# Minibinder variants against an archaeal HTH hxlR-type domain-containing protein

Target sequence: MVSERNNKKNYQCPVEATLDVIGGKWKPLILWQLRGEKLRFSGLRQNMQGISPKMLTKQLRELEADGLVFREVYPEIPPRVEYSLTEFGKTVIPVLEALCEWGNGYLGRECILGKNEGAKTSERLSQ

Starting binder sequence: PSALIKALIRVNVNNPEWSDSEVYDLVYYVIAERADEFDDETEKLIERVYQIIMKRRKEKAAQQ

This is the structural model for those sequences.
């Protein structure tokens, strides 16, 4: 009985579990960056310039603990540390693609299937 | 802690071919790995050590 102590945290709706694992401002963005490449800490941080080292570390440790991100230390001098998606982490990418599509619609931009013609200062058509 | 930090500074200064990003990532890795709780003091230490290294690498490069 996972919810015995707190019925509000009962995962009767699977979306709740999804949000606990990949929710928040930063985790989806980290996972998105890693969907085709390995990145070092500085590379992730550079692409997310609003994030502090403390926050990025917290997010990465949680993603690692949840089995979505793999941290690999390469045996060279100096050691090189890279982050990548696990096989399980890759299964989240279709979910992030759906979020991206919805977000582009919200922003009034066309989904990129080869181009983002609406990336410029187009007027928003949604809420 | 002090001996580890001194060694970290020395190794980065003595390897001028490493990029700024490689230096930062090494400093981060060494310090963060030894911090079970990554708090504000850990973050400040990483920044301080990184700035010391960058200053000394710049001074060494100016000797060319």
């Amino acid at each position: 009985m996972v919810s015995e102590r707190n019925n509000k945290k009962n995962y009767q709706c699977p979306v709740e579990a999804t949000l606990d694992v990949i929710g928040g401002k930063w985790k989806p963005l980290i996972l998105w960056q890693l969907r085709g490449e390995k990145l070092r800490f500085s590379g992730l941080r550079q692409n997310m310039q609003g994030i502090s080292p403390k926050m990025l570390t917290k997010q990465l440790r949680e993603l690692e603990a949840d089995g979505l991100v793999f941290r690999e230390v390469y045996p060279e001098i100096p050691p090189r540390v890279e982050y990548s998606l696990t096989e399980f982490g890759k299964t989240v990418i279709p979910v992030l693609e759906a979020l991206c599509e919805w977000g582009n619609g919200y922003l009034g931009r066309e989904c990129i299937l080869g181009k983002n013609e609406g990336a410029k200062t187009s007027e928003r058509l949604s809420q | 802690p002090s001996a580890l930090i001194k060694a970290l500074i020395r190794v980065n200064v003595n390897n001028p071919e490493w990029s700024d990003s490689e230096v930062y990532d090494l400093v981060y890795y060494v310090i963060a790995e030894r911090a079970d709780e990554f708090d504000d003091e850990t973050e400040k230490l990483i920044e301080r050590v990184y700035q010391i290294i960058m200053k000394r690498r710049k001074e060494k490069a100016a000797q060319q």

The site on the target comprised helical residues (Phe41, Ser42, Arg45, Pro53, Lys54, Thr57, Arg61), strand residues (Arg71, Val73, Val81, Tyr83) and loop residues (Arg40, Ser52, Ile77, Pro78, Pro79). The 64-residue binder faced it with helix 2, the flanking loops and the start of helix 3.

All structures and binding outcomes here were computed, not measured. Each design was built from, and compared with, the best one so far, called the working design.

## 1. Y28F

With Y28F, binding was expected to decrease sharply relative to the starting design. In binder helix 2, Tyr28 had packed against target Phe41 and Thr57 and hydrogen-bonded to Thr57. Phenylalanine lacks only the hydroxyl, yet the variant could not be placed reliably, suggesting that this hydrogen bond mattered.

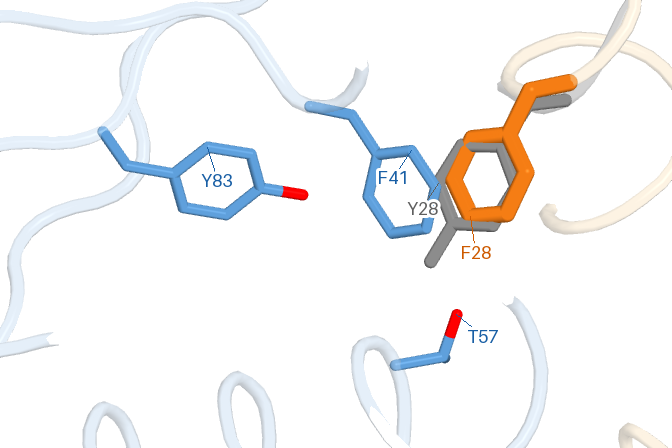
Y28F beside target Phe41, Thr57 and Tyr83, with the old side chain gray, the new one orange and target residues blue. These views use one predicted model apiece and draw its polar contacts as dashes; a bond that most other predictions lack is treated as absent in the text.

## 2. A35L

Predicted binding for A35L was worse than for the working design. Binder loop residue Ala35 had only grazed target Arg61, whereas Leu35 hydrogen-bonded to it through the backbone. The larger side chain gained no packing, but the contacts do not explain the decline.

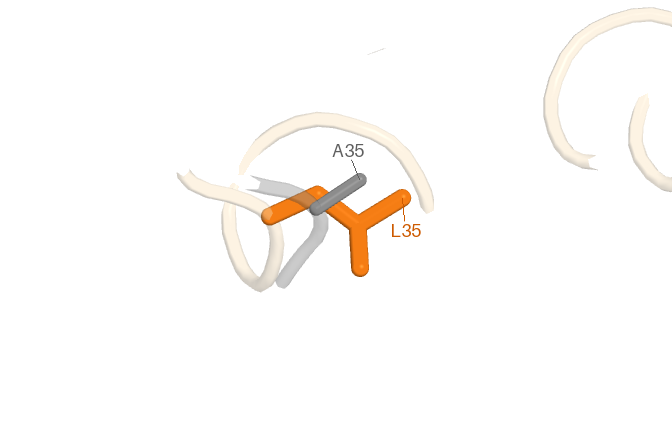
A35L, with no target residue near enough to be drawn.

## 3. A32Y

The binder bearing A32Y was predicted to underperform the working design by a wide margin. The backbone of Ala32, in helix 2, had hydrogen-bonded to target Arg61, and the variant had no dependable binding mode. An aromatic ring may be too bulky where the binder backbone approaches so closely.

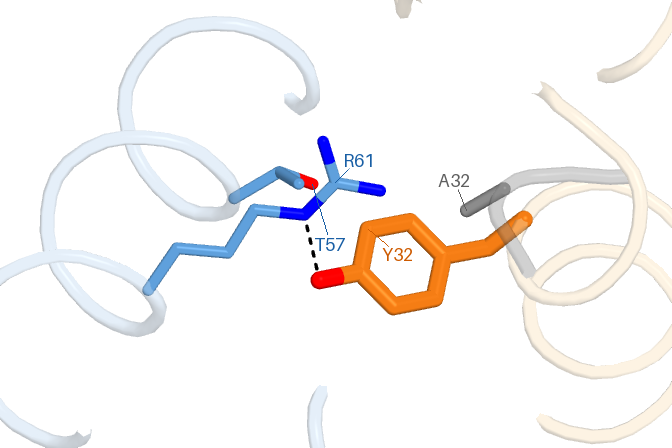
A32Y with target Thr57 and Arg61.

## 4. Y29F

With Y29F in place, predicted binding stayed about level, and the change was not kept. Tyr29 in binder helix 2 had rested on target Val73 and Val81; Phe29 retained both and added Pro79. This nonpolar patch appeared to accept the ring with or without a hydroxyl.

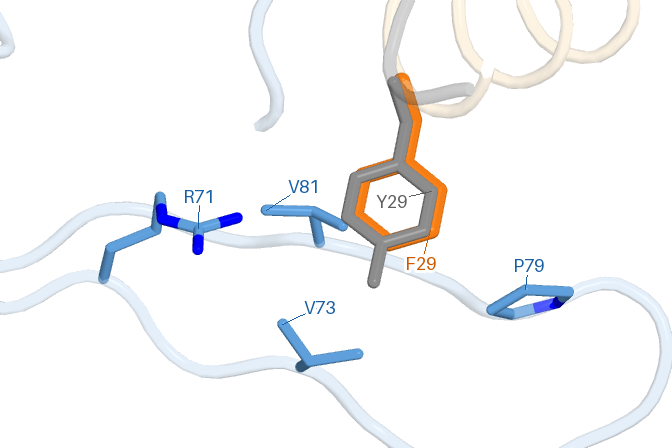
Y29F with target Arg71, Val73, Pro79 and Val81.

## 5. Y28V

Y28V was evaluated for its effect on binding, and the prediction was strongly unfavorable. No reliable complex emerged. Valine is hydrophobic but short, so it probably could not replace the ring against target Phe41, and its side chain cannot hydrogen-bond to Thr57.

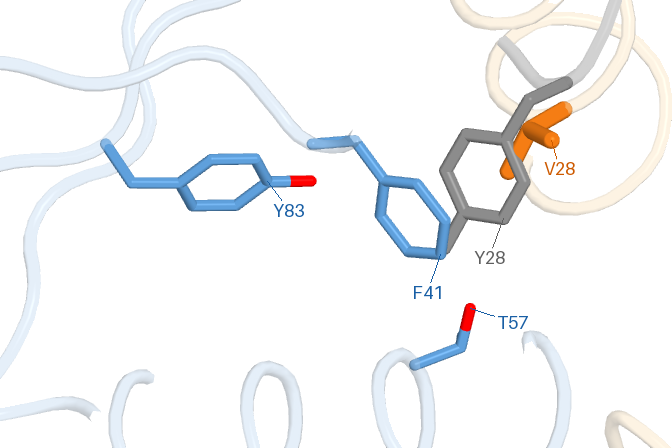
Y28V with target Phe41, Thr57 and Tyr83.

## 6. E43T

Once E43T was introduced, binding was expected to drop far below that of the working design. Glu43 in binder helix 3 had lain against target Pro53, and the variant's placement was uncertain. Threonine's shorter reach and poorer fit to helices may both have contributed.

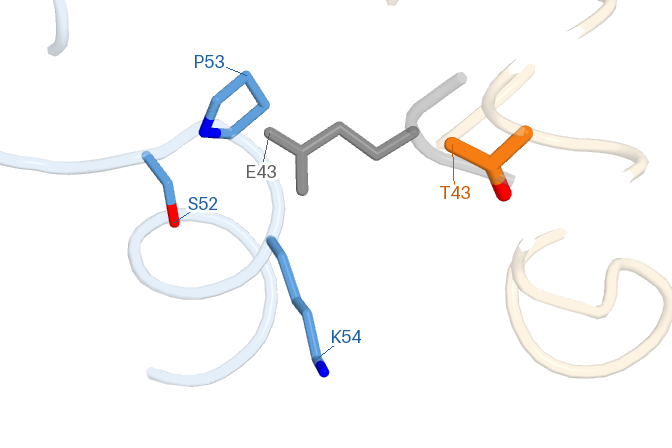
E43T laid onto the working design's pose, with target Ser52, Pro53 and Lys54.

## 7. S21D

Modelled binding for S21D was far worse than for the working design. Ser21 in binder helix 2 had only brushed target Arg40 and Ser42, yet the variant found no convincing position. An acid near an arginine might look attractive, and these light contacts leave the loss unexplained.

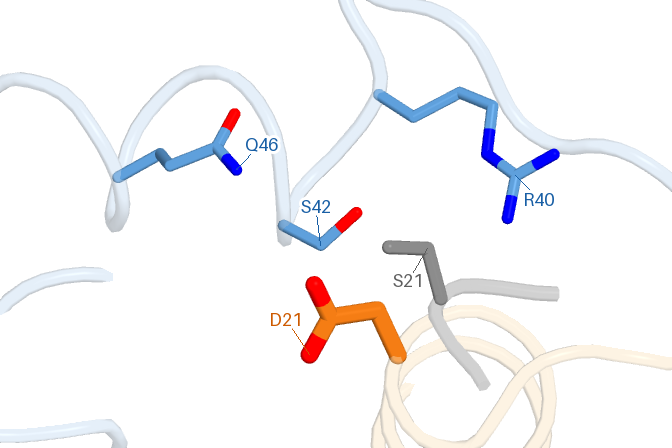
S21D with target Arg40, Ser42 and Gln46.

## 8. Y28A

The Y28A binder fell far short of the working design in the prediction. Alanine removed both the ring that met target Phe41 and the hydroxyl that could bond to Thr57, leaving no trustworthy pose. As with phenylalanine and valine, a purely nonpolar side chain seemed insufficient.

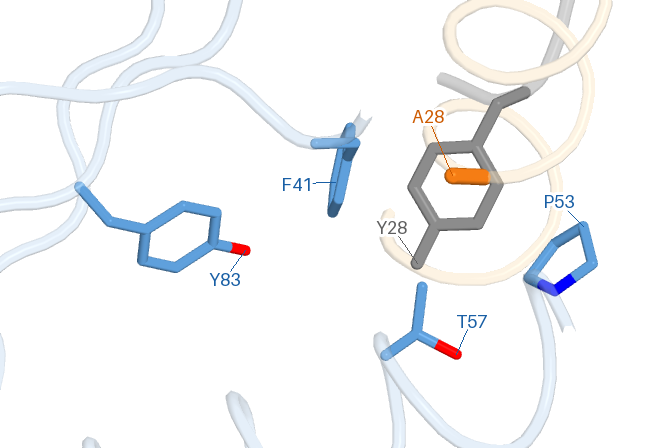
Y28A with target Phe41, Pro53, Thr57 and Tyr83.

## 9. F38R

With F38R in place, computed binding fell steeply. Binder loop residue Phe38 had covered target Pro53, Lys54 and Thr57, whereas the variant could not be positioned with confidence. Arginine probably gave up that ring packing while bringing positive charge near target Lys54 and Arg61.

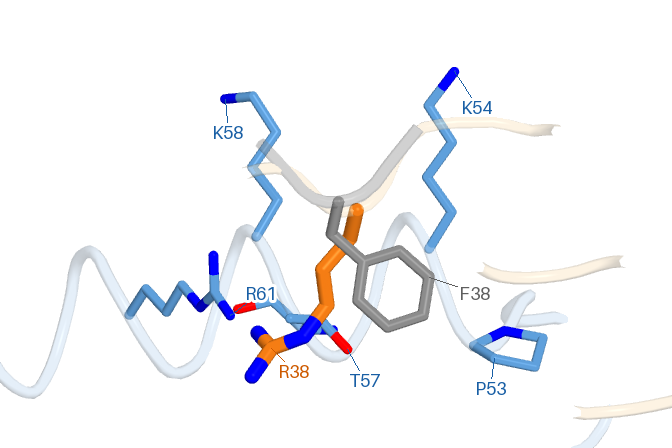
F38R laid onto the working design's pose, with target Pro53, Lys54, Thr57, Lys58 and Arg61.

## 10. E33N

The predicted effect of E33N on binding was strongly unfavorable. Glu33 in binder helix 2 had formed a salt bridge with target Arg71. Shorter, neutral asparagine cannot supply that charge pair, which may be why no well-defined complex was obtained.

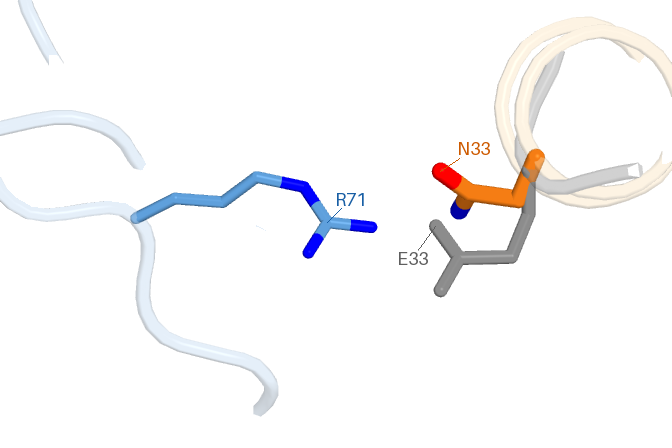
E33N laid onto the working design's pose, with target Arg71.

## 11. D36P

With D36P, binding was expected to increase greatly, and this variant became the working design. Binder loop residue Asp36 had made only marginal contact with target Arg61, while Pro36 accepted a backbone hydrogen bond from it. Proline restricts backbone motion and may have held the loop with its carbonyl facing the arginine. A35L had also gained a backbone bond to Arg61 yet fared worse, so loop shape plausibly mattered beyond the bond itself.

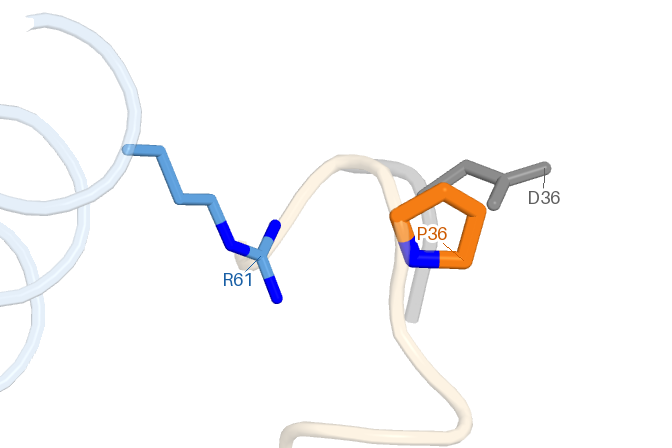
D36P with target Arg61.

## 12. F38V

Predicted binding for F38V was far worse than for the working design, which now carried Pro36. Val38 still packed against target Lys54 and Thr57 but lost the contact that Phe38 had made with Pro53. Elsewhere, binder Asp25 gained packing on target Arg40, and binder Glu43 a hydrogen bond to the backbone of target Lys54. Neither compensated, which, alongside F38R, suggested a need for a broad nonpolar side chain here.

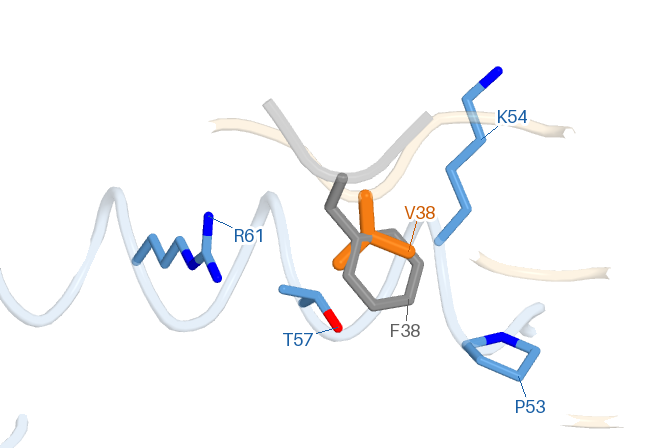
F38V with target Pro53, Lys54, Thr57 and Arg61.

## 13. E33K

The binder bearing E33K was predicted to underperform the working design. The salt bridge to target Arg71 disappeared, and Lys33, positive like the arginine, found no stable partner. Both replacements of Glu33 thus pointed to the value of its negative charge, although their losses were judged against different working designs and are not directly comparable.

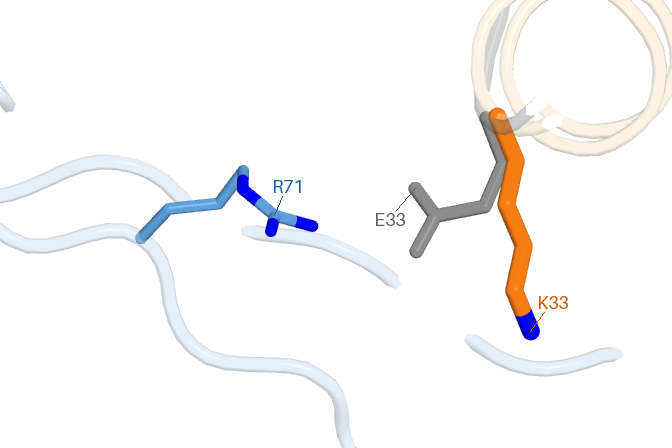
E33K with target Arg71.

## 14. Y28F

With Y28F in the Pro36 background, modelled binding fell sharply. Here binder Tyr28 had packed against target Phe41 and hydrogen-bonded to Thr57, while Phe28 packed against both without the bond. Because the ring stayed in contact, this design implicated the hydroxyl more directly than design 1 did.

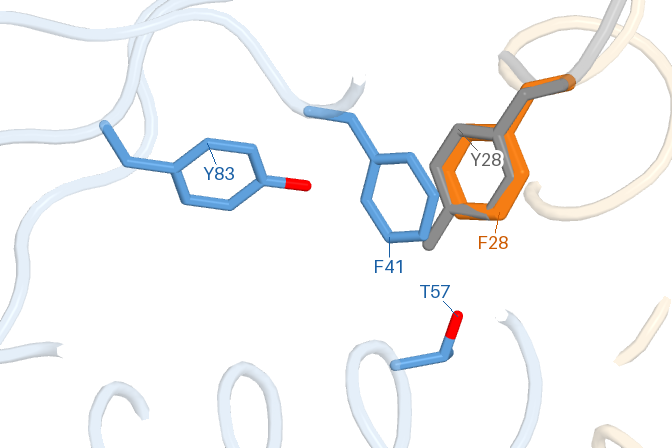
Y28F with target Phe41, Thr57 and Tyr83.

## 15. E43S

E43S was evaluated, and its computed effect on binding was unfavorable. Binder Glu43 had leaned on target Pro53, but Ser43 merely skimmed Lys54. As with threonine, the side chain was probably too short to replace the packing offered by glutamate's methylene groups.

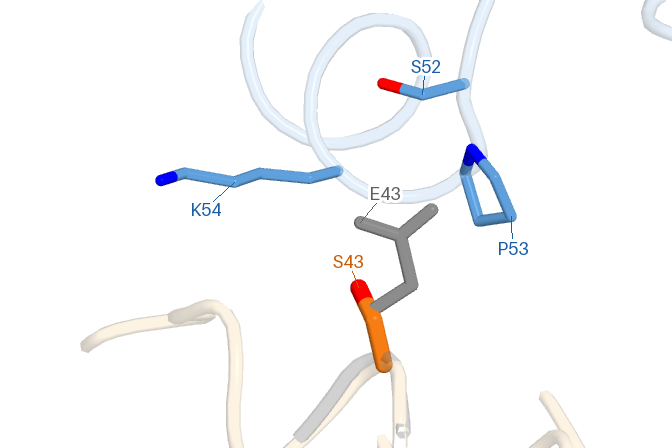
E43S with target Ser52, Pro53 and Lys54.

## 16. L26F

Once L26F was introduced, binding was expected to increase, and the change joined D36P in the working design. Leu26 in binder helix 2 had contacted target Pro78, and Phe26 reached both Pro78 and Pro79. Binder Trp18 also gained packing against target Ile77. Aromatic rings stack well on prolines, so phenylalanine likely covered this target loop more fully.

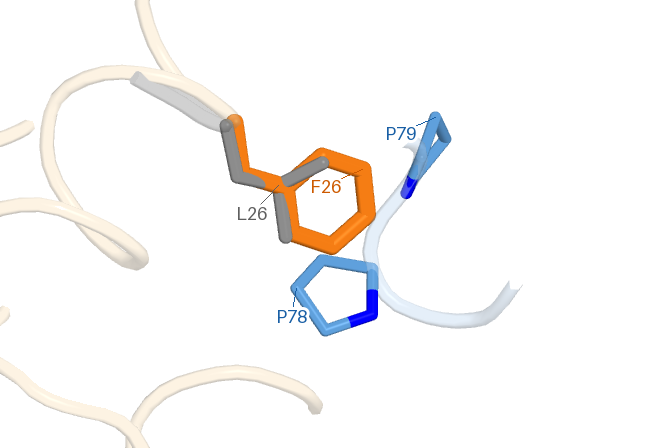
L26F with target Pro78 and Pro79.

## 17. Y29F

Predicted binding for Y29F was about equal to that of the working design, so Tyr29 stayed. Either ring lay against target Val73, Pro79 and Val81. As in design 4, the hydroxyl seemed dispensable, unlike that of the binder's neighboring Tyr28.

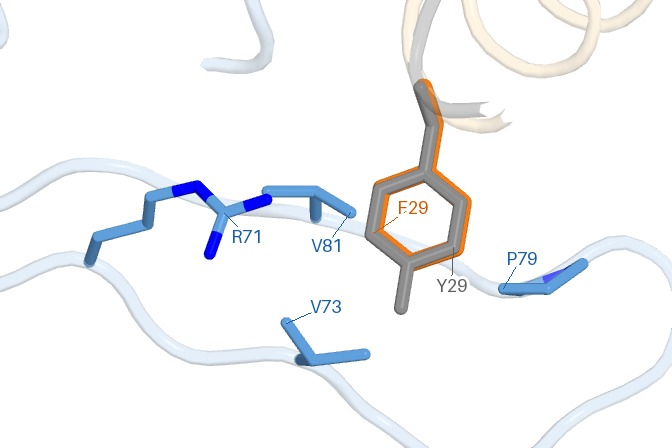
Y29F with target Arg71, Val73, Pro79 and Val81.

## The final design and what the target wants

The best design overall was D36P+L26F, with a confidently modelled interface and predicted binding far better than that of the start.

Final binder sequence: PSALIKALIRVNVNNPEWSDSEVYDFVYYVIAERAPEFDDETEKLIERVYQIIMKRRKEKAAQQ

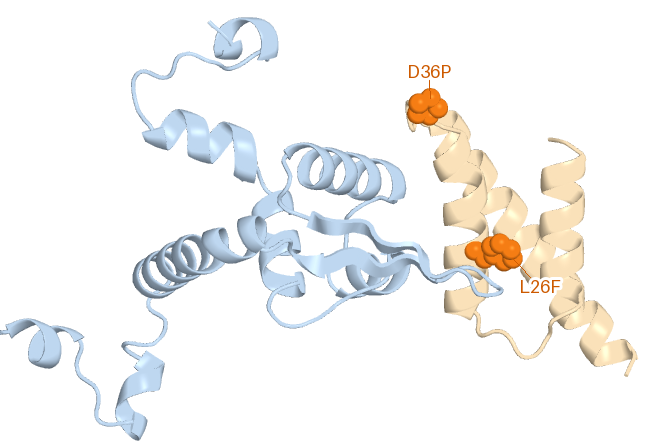
The whole final complex, with the target pale blue, the binder pale orange and the side chains changed by D36P+L26F as orange spheres.

The predictions favored an interface built on aromatic side chains. Binder position 28 needed tyrosine, apparently to combine packing on target Phe41 with a hydrogen bond to Thr57, and position 38 preferred phenylalanine across target Pro53, Lys54 and Thr57. Phenylalanine at binder position 26 suited target Pro78 and Pro79, while position 29 accepted tyrosine or phenylalanine.

Around these, the predictions favored binder Glu33 opposite target Arg71, the long Glu43 against target Pro53, and the small Ala32 and rigid Pro36 presenting backbone to target Arg61. Binder Asp25 and Asp40 formed salt bridges with target Arg40 and Lys54, respectively, and binder Trp18 and Tyr24 added packing, but these positions were never varied.

In the binder, the predictions argued against removing the hydroxyl at 28 or the acid at 33, shortening 43, placing a smaller or positive residue at 38, adding bulk at 32 or 35, and putting aspartate at 21.